The target, a desulfoferrodoxin ferrous iron-binding domain-containing protein: MEKAYKEPTFLTDKNHIIVLEAIIGAANAAIPDSLEPFEVLVPNTSDGAAEKHLPIIETNGSHVTVKVGSNSHPMSEEHSISFVCLLTQAGEVMRVYLSPDCEPVAHFTVEKGDAPAAAYAYCNLHGFWKTEA

The starting design, an 81-residue minibinder: GIVFTLELEDDDDESKRMTKEELRQILKDNGIENEEVVDNLFMLIKKLYEIMKKQGIKSIELRLLKVDSDDYPSLVEPKKN

Backbone model:
């Protein structure tokens, strides 16, 4: 049986000027980890502190709250969470952009009968982080 | 945000693909004039077409999530954890 969703692939260049989501429209295909000057953002591979970066997924009915870190992540121009994504079991990818003025928290509403599958957070210094639901 | 759809037909003709100048114009129309961004994205798109041909992938959608076209405060290491 085919999976209900495709996991997103994220790409960045060496200087982290550009971050992209790549959606492959057919079968699960292998995108190389390195596409110089781009690379695949592999979650949970940075030296950053896990307790500040791993997303925490909290569900209350259709409302899903994603907090970045069990120990709240800093939010400043120099060091902040740029965006949070929620992947649902039905395959939707939702994204909330944050600014340094925000708390490191994102709120999502999922469709009835759907549920969180994973949450992602992008830190401007420490890269990409993922928690499975 | 900006979305690029890369599509291959069975008899793909490279001359029908987006040119670098067309990419530059799309980015400029969306407020992005950084030539490094144009160069890097165009190179990525060319490499993705090669991968698509080799693996039989018919389409890839690229969604631009973030572009930092000016100085980057994000390269400054924080003083505290």
């Amino acid at each position: 049986m085919e999976k209900a969703y495709k996991e997103p692939t994220f790409l960045t260049d060496k200087n982290h000027i550009i971050v992209l989501e790549a959606i492959i429209g057919a079968a699960n295909a292998a995108i190389p980890d390195s596409l110089e000057p781009f690379e695949v953002l592999v979650p949970n591979t940075s030296d950053g502190a896990a307790e500040k970066h791993l997303p925490i997924i909290e569900t209350n009915g259709s409302h899903v709250t994603v907090k970045v870190g069990s120990n709240s992540h800093p939010m400043s121009e120099e060091h902040s969470i740029s965006f949070v994504c929620l992947l649902t079991q039905a395959g939707e990818v939702m994204r909330v952009y944050l600014s340094p003025d925000c708390e490191p928290v994102a709120h999502f509403t999922v469709e009835k009968g759907d549920a969180p599958a994973a949450a992602y957070a992008y830190c401007n210094l420490h890269g990409f982080w993922k928690t499975e639901a | 945000g900006i979305v690029f759809t890369l599509e291959l037909e069975d008899d793909d003709d490279e001359s029908k693909r987006m040119t670098k100048e067309e990419l530059r114009q799309i980015l400029k129309d969306n407020g992005i004039e950084n030539e490094e961004v144009v160069d890097n994205l165009f190179m990525l798109i060319k490499k993705l077409y090669e991968i698509m041909k080799k693996q039989g992938i018919k389409s890839i959608e690229l969604r631009l999530l973030k572009v930092d076209s000016d100085d980057y405060p994000s390269l400054v290491e924080p003083k505290k954890n």

The site centres on the target's Ile17 to Gly25, which pairs backbone to backbone with the binder's second strand and the loop after it. Alongside, the binder's second helix covers a hydrophobic patch that includes target Leu11, Ile18, Leu20, Leu35 and Phe38. All structures and binding effects here are computed, not measured. Each variant is made from the working design, the best so far, and compared with it.

Do L41Y, K66W, Y72I and P78F together help or harm binding?

Prediction: They harm it greatly. In the starting design, Leu41 rests on target Ile18 and Leu20, and Lys66 pairs with the backbone of target Val19. Large rings may crowd these places, but the variant has no reliable modelled position to confirm it.

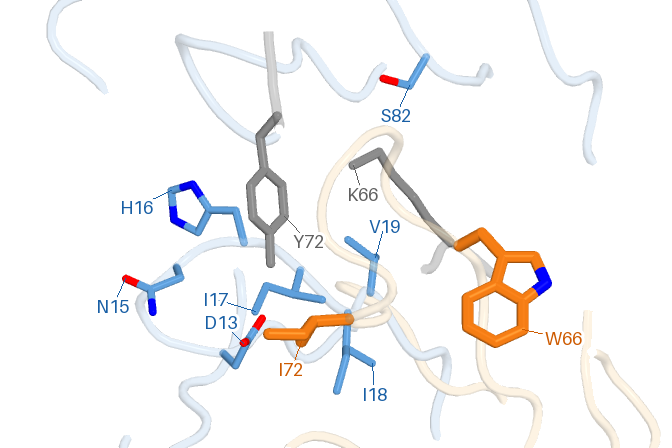
K66W and Y72I are overlaid on the earlier pose near target His16 to Val19, with old side chains gray, new ones orange and target residues blue. In every panel, a dashed line is a polar contact in that particular model; the description keeps to bonds found in a majority of the models.

With N40F, I60M, L64Q and L75N, does the binder still hold on as well as before?

Prediction: No, it holds on less well. Binder Phe40 trades target Pro37 for Ile18, while binder Val37 loses that same isoleucine, suggesting competition for space. Binder Gln64 only grazes target Leu20, which the leucine packed against.

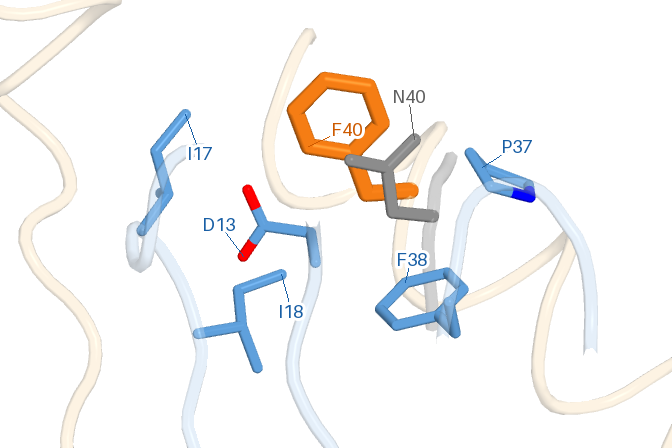
N40F is shown with target Ile18, Pro37 and Phe38.

Which word fits binding after S59Q, L65F, Y72F and L75M: stronger or weaker?

Prediction: Neither; about equal. Binder Gln59 keeps the hydrogen bond to target Gly25, which uses only backbone atoms. Binder Phe65 gives up leucine's broad packing to lean on target Tyr97, perhaps offset by binder Met75 reaching target His16 and binder Val67 engaging target Ile17 and Ile18. The start remains the working design.

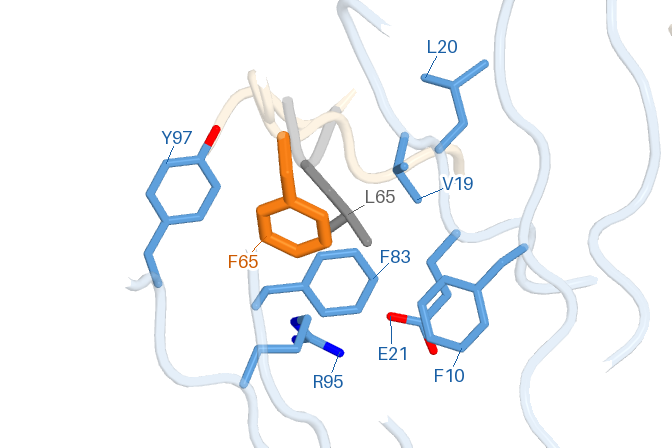
L65F is shown with target Phe10, Val19, Phe83 and Tyr97.

Do K47V, R63V, L64Y and S74Q help or harm?

Prediction: They harm binding. Valine cannot make binder Lys47's hydrogen bond to the backbone of target Glu36. The binder also sits differently: its Val63 takes the place of its Leu65 against target Phe10 and Phe83, and its Tyr64 pairs with target Val19. The strand appears to have slipped by two residues.

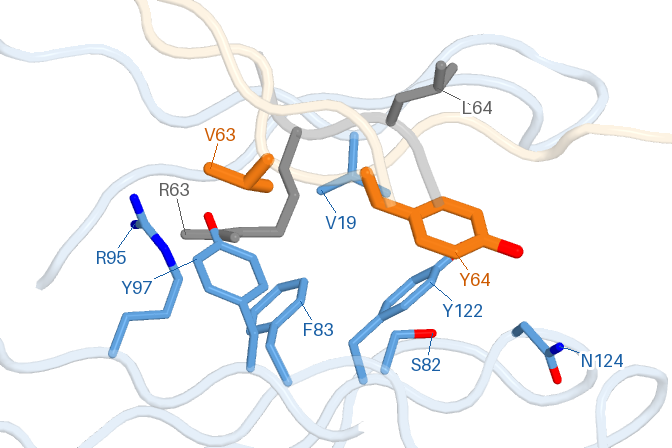
R63V and L64Y appear near target Val19, Phe83 and Tyr122, with the old binder overlaid on the new pose.

Does the variant with I51W, L65Y, D71E and P73R hold the target as well as before?

Prediction: Yes, and even better. Where binder Ile51 packed only against target Pro32, tryptophan adds target Ile24, Ala30 and Ile31, with a hydrogen bond to the Ala30 backbone. Binder Tyr65 stays in the pocket by target Phe10 and Phe83 and hydrogen-bonds to target Glu21. Both rings offer a broad face plus a polar group, which plausibly suits these partly polar surfaces, though neither is tested alone.

Binder positions 71 and 73 make no lasting contact. The binder shifts, and its Glu36 gains a salt bridge to target Lys14. All four substitutions enter the working design.

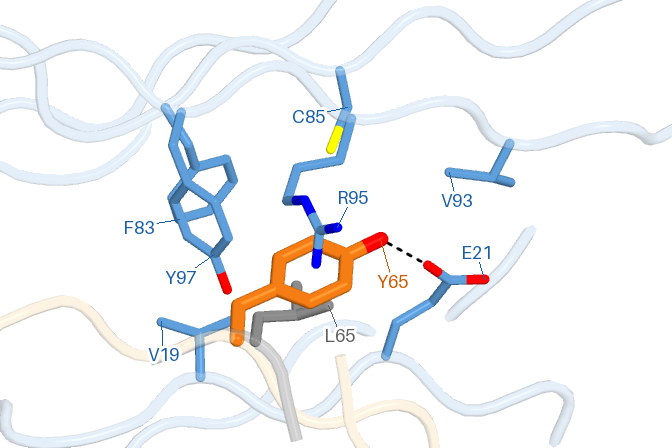
L65Y is shown with target Glu21, Phe83, Cys85 and Arg95.

Is binding stronger or weaker with W51M, E61L, L62V and V76Q?

Prediction: Weaker. Binder Met51 keeps target Ile24 and Pro32 but loses Ala30 and Ile31, along with the tryptophan's hydrogen bond. The shorter Val62 of the binder no longer packs against target Ala22. Binder Leu61 engages target Ile23, apparently without making up the difference.

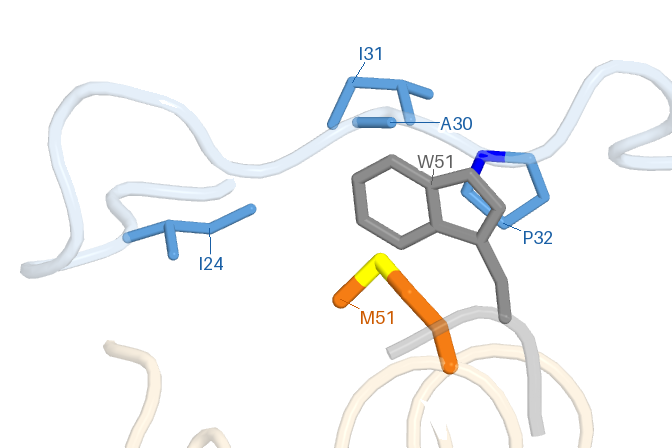
W51M is shown with target Ile24, Ala30, Ile31 and Pro32.

Is binding helped or harmed by N40A, W51I, Y65L and K66G?

Prediction: Harmed. Restoring binder Ile51 and Leu65 removes the rings' hydrogen bonds to target Ala30 and Glu21, and Ile51 covers only target Pro32. Binder Ala40 moves from target Pro37 to Phe38, and binder Gly66 bonds to target Val19 instead of Tyr97. The result fits the idea that the rings matter.

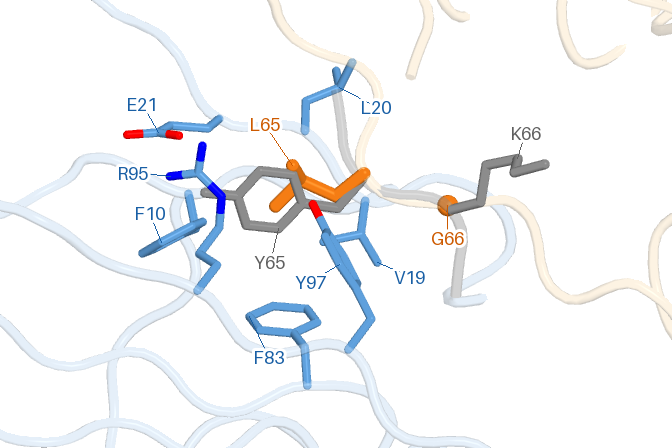
Y65L and K66G are shown with target Val19, Glu21 and Tyr97.

After E36D, N40V, W51I and D68N, is the binder's hold as good as before?

Prediction: No, it loosens. Binder Asp36, one carbon shorter than glutamate, loses target Lys14 and Asn15. Binder Ile51 reaches target Pro32 and Leu35 but lacks the tryptophan's wider coverage. Binder Asn68 keeps its backbone pairing with target Ile17, so the helix substitutions seem the likelier cause.

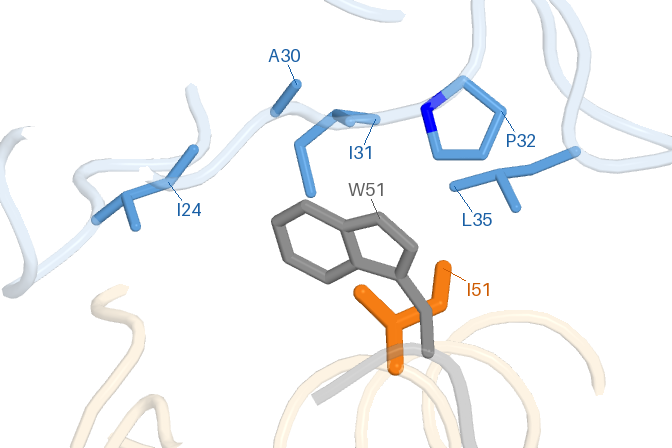
W51I is shown with target Ile24, Ala30, Pro32 and Leu35.

Do L44A, E61R, L62G and L64F make binding stronger or weaker?

Prediction: Much weaker. No dependable complex emerges, so only the old contacts offer clues. Binder Leu44 lay against target Leu35 and Phe38, and binder Leu62 against target Ala22. Alanine and glycine remove most of that hydrophobic bulk, and flexible glycine may also loosen the strand.

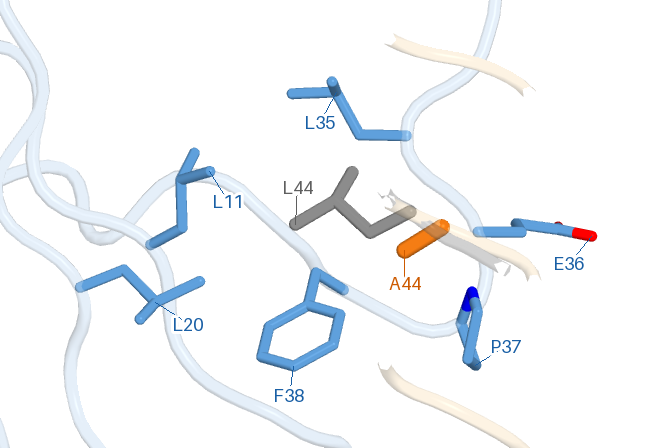
L44A is overlaid on the earlier pose near target Leu11, Leu35 and Phe38.

Do E36R, N40H, L64F and D68F help binding or harm it?

Prediction: They harm it severely. Binder Arg36 reverses a charge and loses the salt bridge to target Lys14, while binder His40 only brushes target Pro37. Binder Phe64 keeps target Ile18 but loses Leu20, and binder Phe68 adds packing on target Ile17. These modest changes do not fully explain so large a drop.

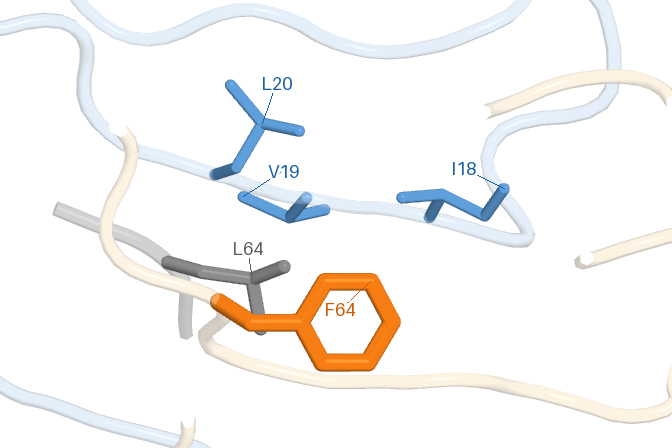
L64F is shown with target Ile18, Val19 and Leu20.

Does a variant carrying I32K, L41Q, L62W and Y72R hold on as well as the working design?

Prediction: No, far less well. Binder Leu41 sat against target Leu20 and Phe38, an oily setting for glutamine, and tryptophan may be too large for binder Leu62's place by target Ala22. Both ideas are inferences, since the variant's placement is uncertain.

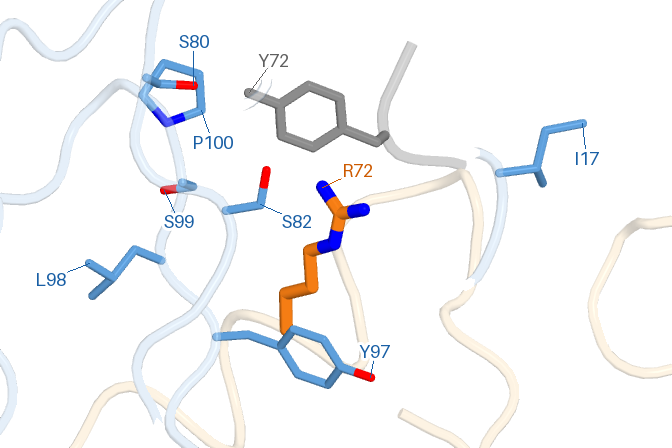
Y72R is overlaid on the earlier pose near target Ser80, Tyr97 and Leu98.

Stronger or weaker: which describes binding with E36N and V67F?

Prediction: Far weaker. Binder Val67 paired with the backbone of target Ile17 and nestled among target Val19, Ser82, Phe83 and Tyr122. Phenylalanine reaches only target Tyr97, as though too large for that niche. The binder shifts, its Tyr65 loses the backbone bond to target Val19, and its Asn36 keeps none of the glutamate's contacts.

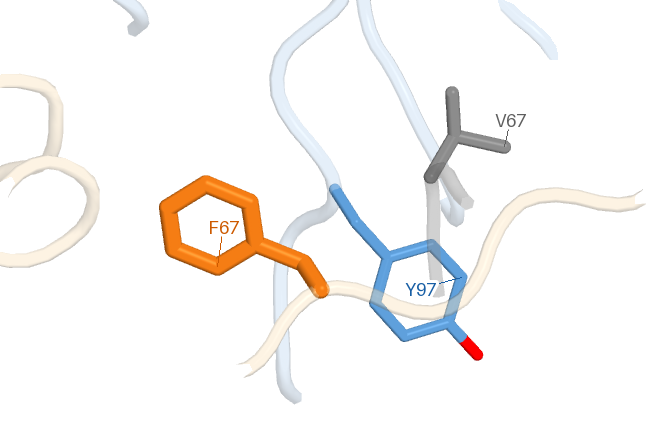
V67F appears beside target Tyr97, with the old binder overlaid on the new pose.

Taken together, do N40Y, L48K, I57V and E61D help or harm?

Prediction: They harm binding badly. Binder Asn40 rested on target Pro37, while the other three positions made only glancing contact. Binder Lys48 might bring a charge against hydrophobic target Leu35, but without a trustworthy structure the cause stays open.

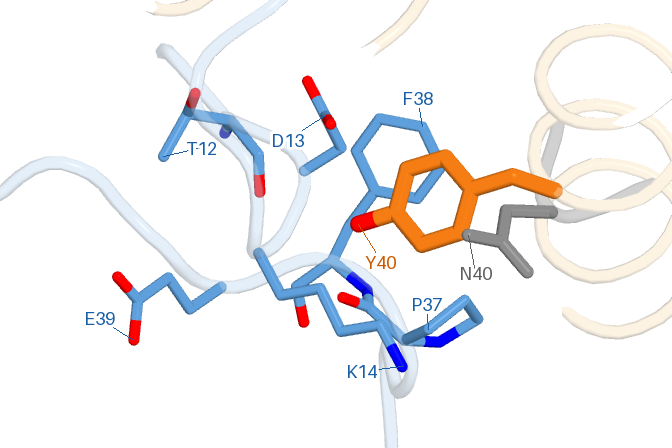
N40Y is overlaid on the earlier pose near target Asp13, Pro37 and Phe38.

Does the binder keep its hold with V37Y, L41F, R63K and V76Y?

Prediction: It holds on less well. Binder Phe41 adds target Ile18, but binder Tyr37 loses target Ile17, and binder Glu36 parts from target Lys14 and Asn15. Binder Lys63 preserves the backbone bond to target Glu21 while its packing moves to target Ile23. Bulkier rings may keep the helix from seating as before.

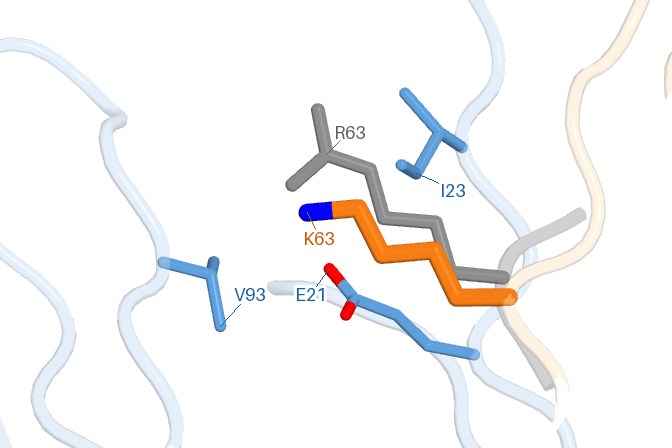
R63K is shown with target Glu21, Ile23 and Val93.

Is the variant with L64Q and D68N a stronger or a weaker binder?

Prediction: Stronger. Binder Asn68 exchanges backbone pairing with target Ile17 for hydrogen bonds to target Ser80 and Ser82. An amide can both donate and accept hydrogen bonds, which may suit this polar spot. Binder Gln64 packs against target Ile18 and Leu20 as leucine did, and binder Glu36 loses its salt bridge.

Each substitution has already appeared in a variant predicted to be weaker, without these contacts, so the benefit seems to depend on context. Both join the working design.

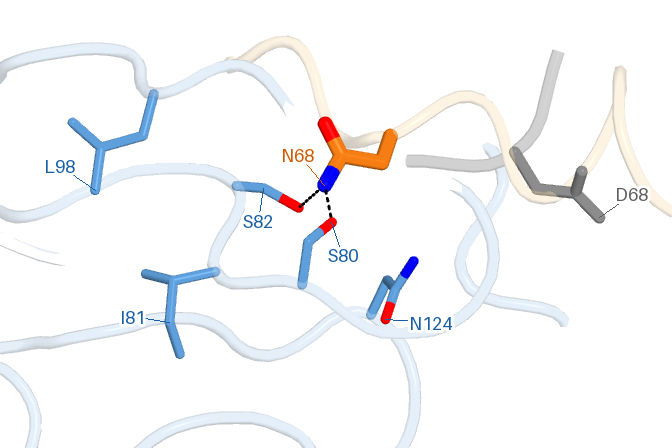
D68N appears near target Ser80, Ser82 and Asn124, with the old binder overlaid on the new pose.

Does pairing R17Y with N40L help or harm binding?

Prediction: It harms. Binder position 17 has no lasting contact either way. Binder Leu40 keeps target Pro37 and Phe38 and adds Asp13, Ile17 and Ile18, but the binder shifts, its Leu41 losing target Phe38 and its Gln64 losing target Ile18. One residue's gain seems to come at its neighbours' expense.

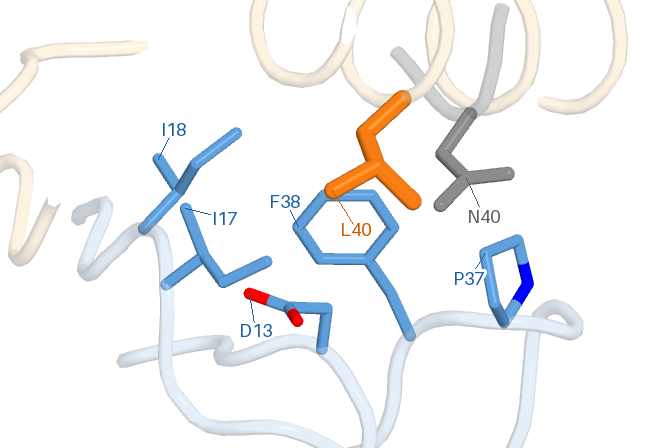
N40L is shown with target Asp13, Ile18, Pro37 and Phe38.

Given L41P, M43R, I60L and E71N, does the binder hold on just as well?

Prediction: No, much less well. Binder Leu41, Met43 and Glu71 touched target Phe38, Pro37 and Ile17, respectively. Proline lacks the backbone hydrogen a helix needs, making L41P a natural suspect, although there is no credible bound arrangement to inspect.

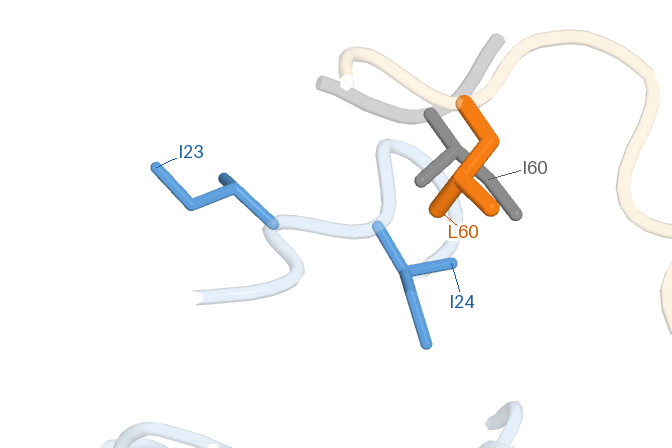
I60L is overlaid on the earlier pose near target Ile23 and Ile24.

Which way does binding go with I32F, E36H, L62I and R73N: stronger or weaker?

Prediction: Weaker by a wide margin. Of the binder residues replaced, only Leu62 packed firmly, against target Ala22. Isoleucine branches closer to the backbone and may fit poorly there. The variant cannot be placed with confidence, and the old contacts explain little.

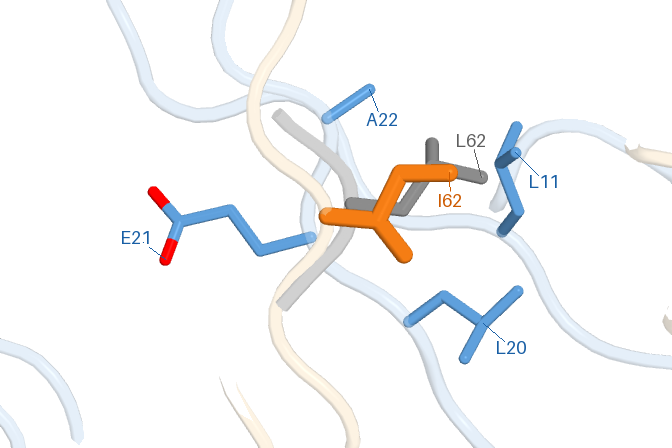
L62I is shown with target Leu11, Leu20 and Ala22.

Are V37R, N40S, L44V and L62V a help or a harm to binding?

Prediction: A serious harm. Arginine brings a charge where binder Val37 met target Ile17 and Ile18. The others shorten binder side chains that reached target Pro37, Phe38, Leu11, Leu35 and Ala22. Lost packing is a reasonable guess, as no convincing complex results.

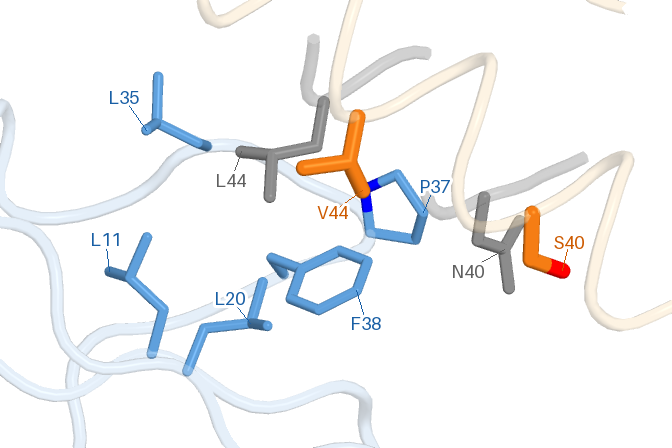
L44V and N40S are overlaid on the earlier pose near target Leu11, Leu35, Pro37 and Phe38.

The best design overall carries I51W, L64Q, L65Y, D68N, D71E and P73R. It is predicted to bind far better than the start, with a confidently modelled interface.

Its sequence is: GIVFTLELEDDDDESKRMTKEELRQILKDNGIENEEVVDNLFMLIKKLYEWMKKQGIKSIELRQYKVNSDEYRSLVEPKKN

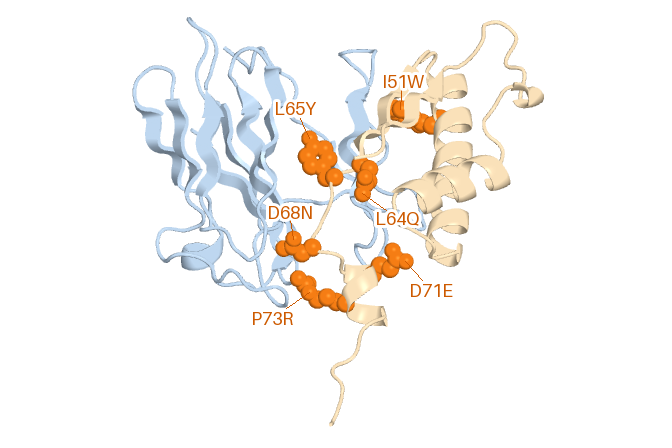
The final complex shows the target in pale blue and the binder in pale orange, with side chains that differ from the start as orange spheres.

What, then, does this target want? The predictions favor a binder strand that pairs with its backbone, with binder positions 59, 61, 63 and 65 meeting target Gly25, Ile23, Glu21 and Val19. Beside it, they favor a helix presenting moderately sized hydrophobic side chains, binder Val37, Leu41, Leu44 and Leu48, to the patch around target Ile18, Leu35 and Phe38.

They favor large rings at two binder positions: Trp51 over target Ile24 and the loop from Ala29 to Pro32, and Tyr65 between target Phe10 and Phe83, within hydrogen-bonding reach of target Glu21. Further along the binder, they favor a compact Val67, and Asn68 by target Ser80 and Ser82 in combination with binder Gln64.

They argue against bulk at binder position 67, against rings, polar groups or proline at 37 and 41, and against shortening binder Leu44. Every variant replacing binder Asn40 or Leu62 is also predicted to bind less well, even when the new side chain touches more of the target. Because the substitutions always come in groups, these preferences are inferred from combinations, and none is established for a single residue alone.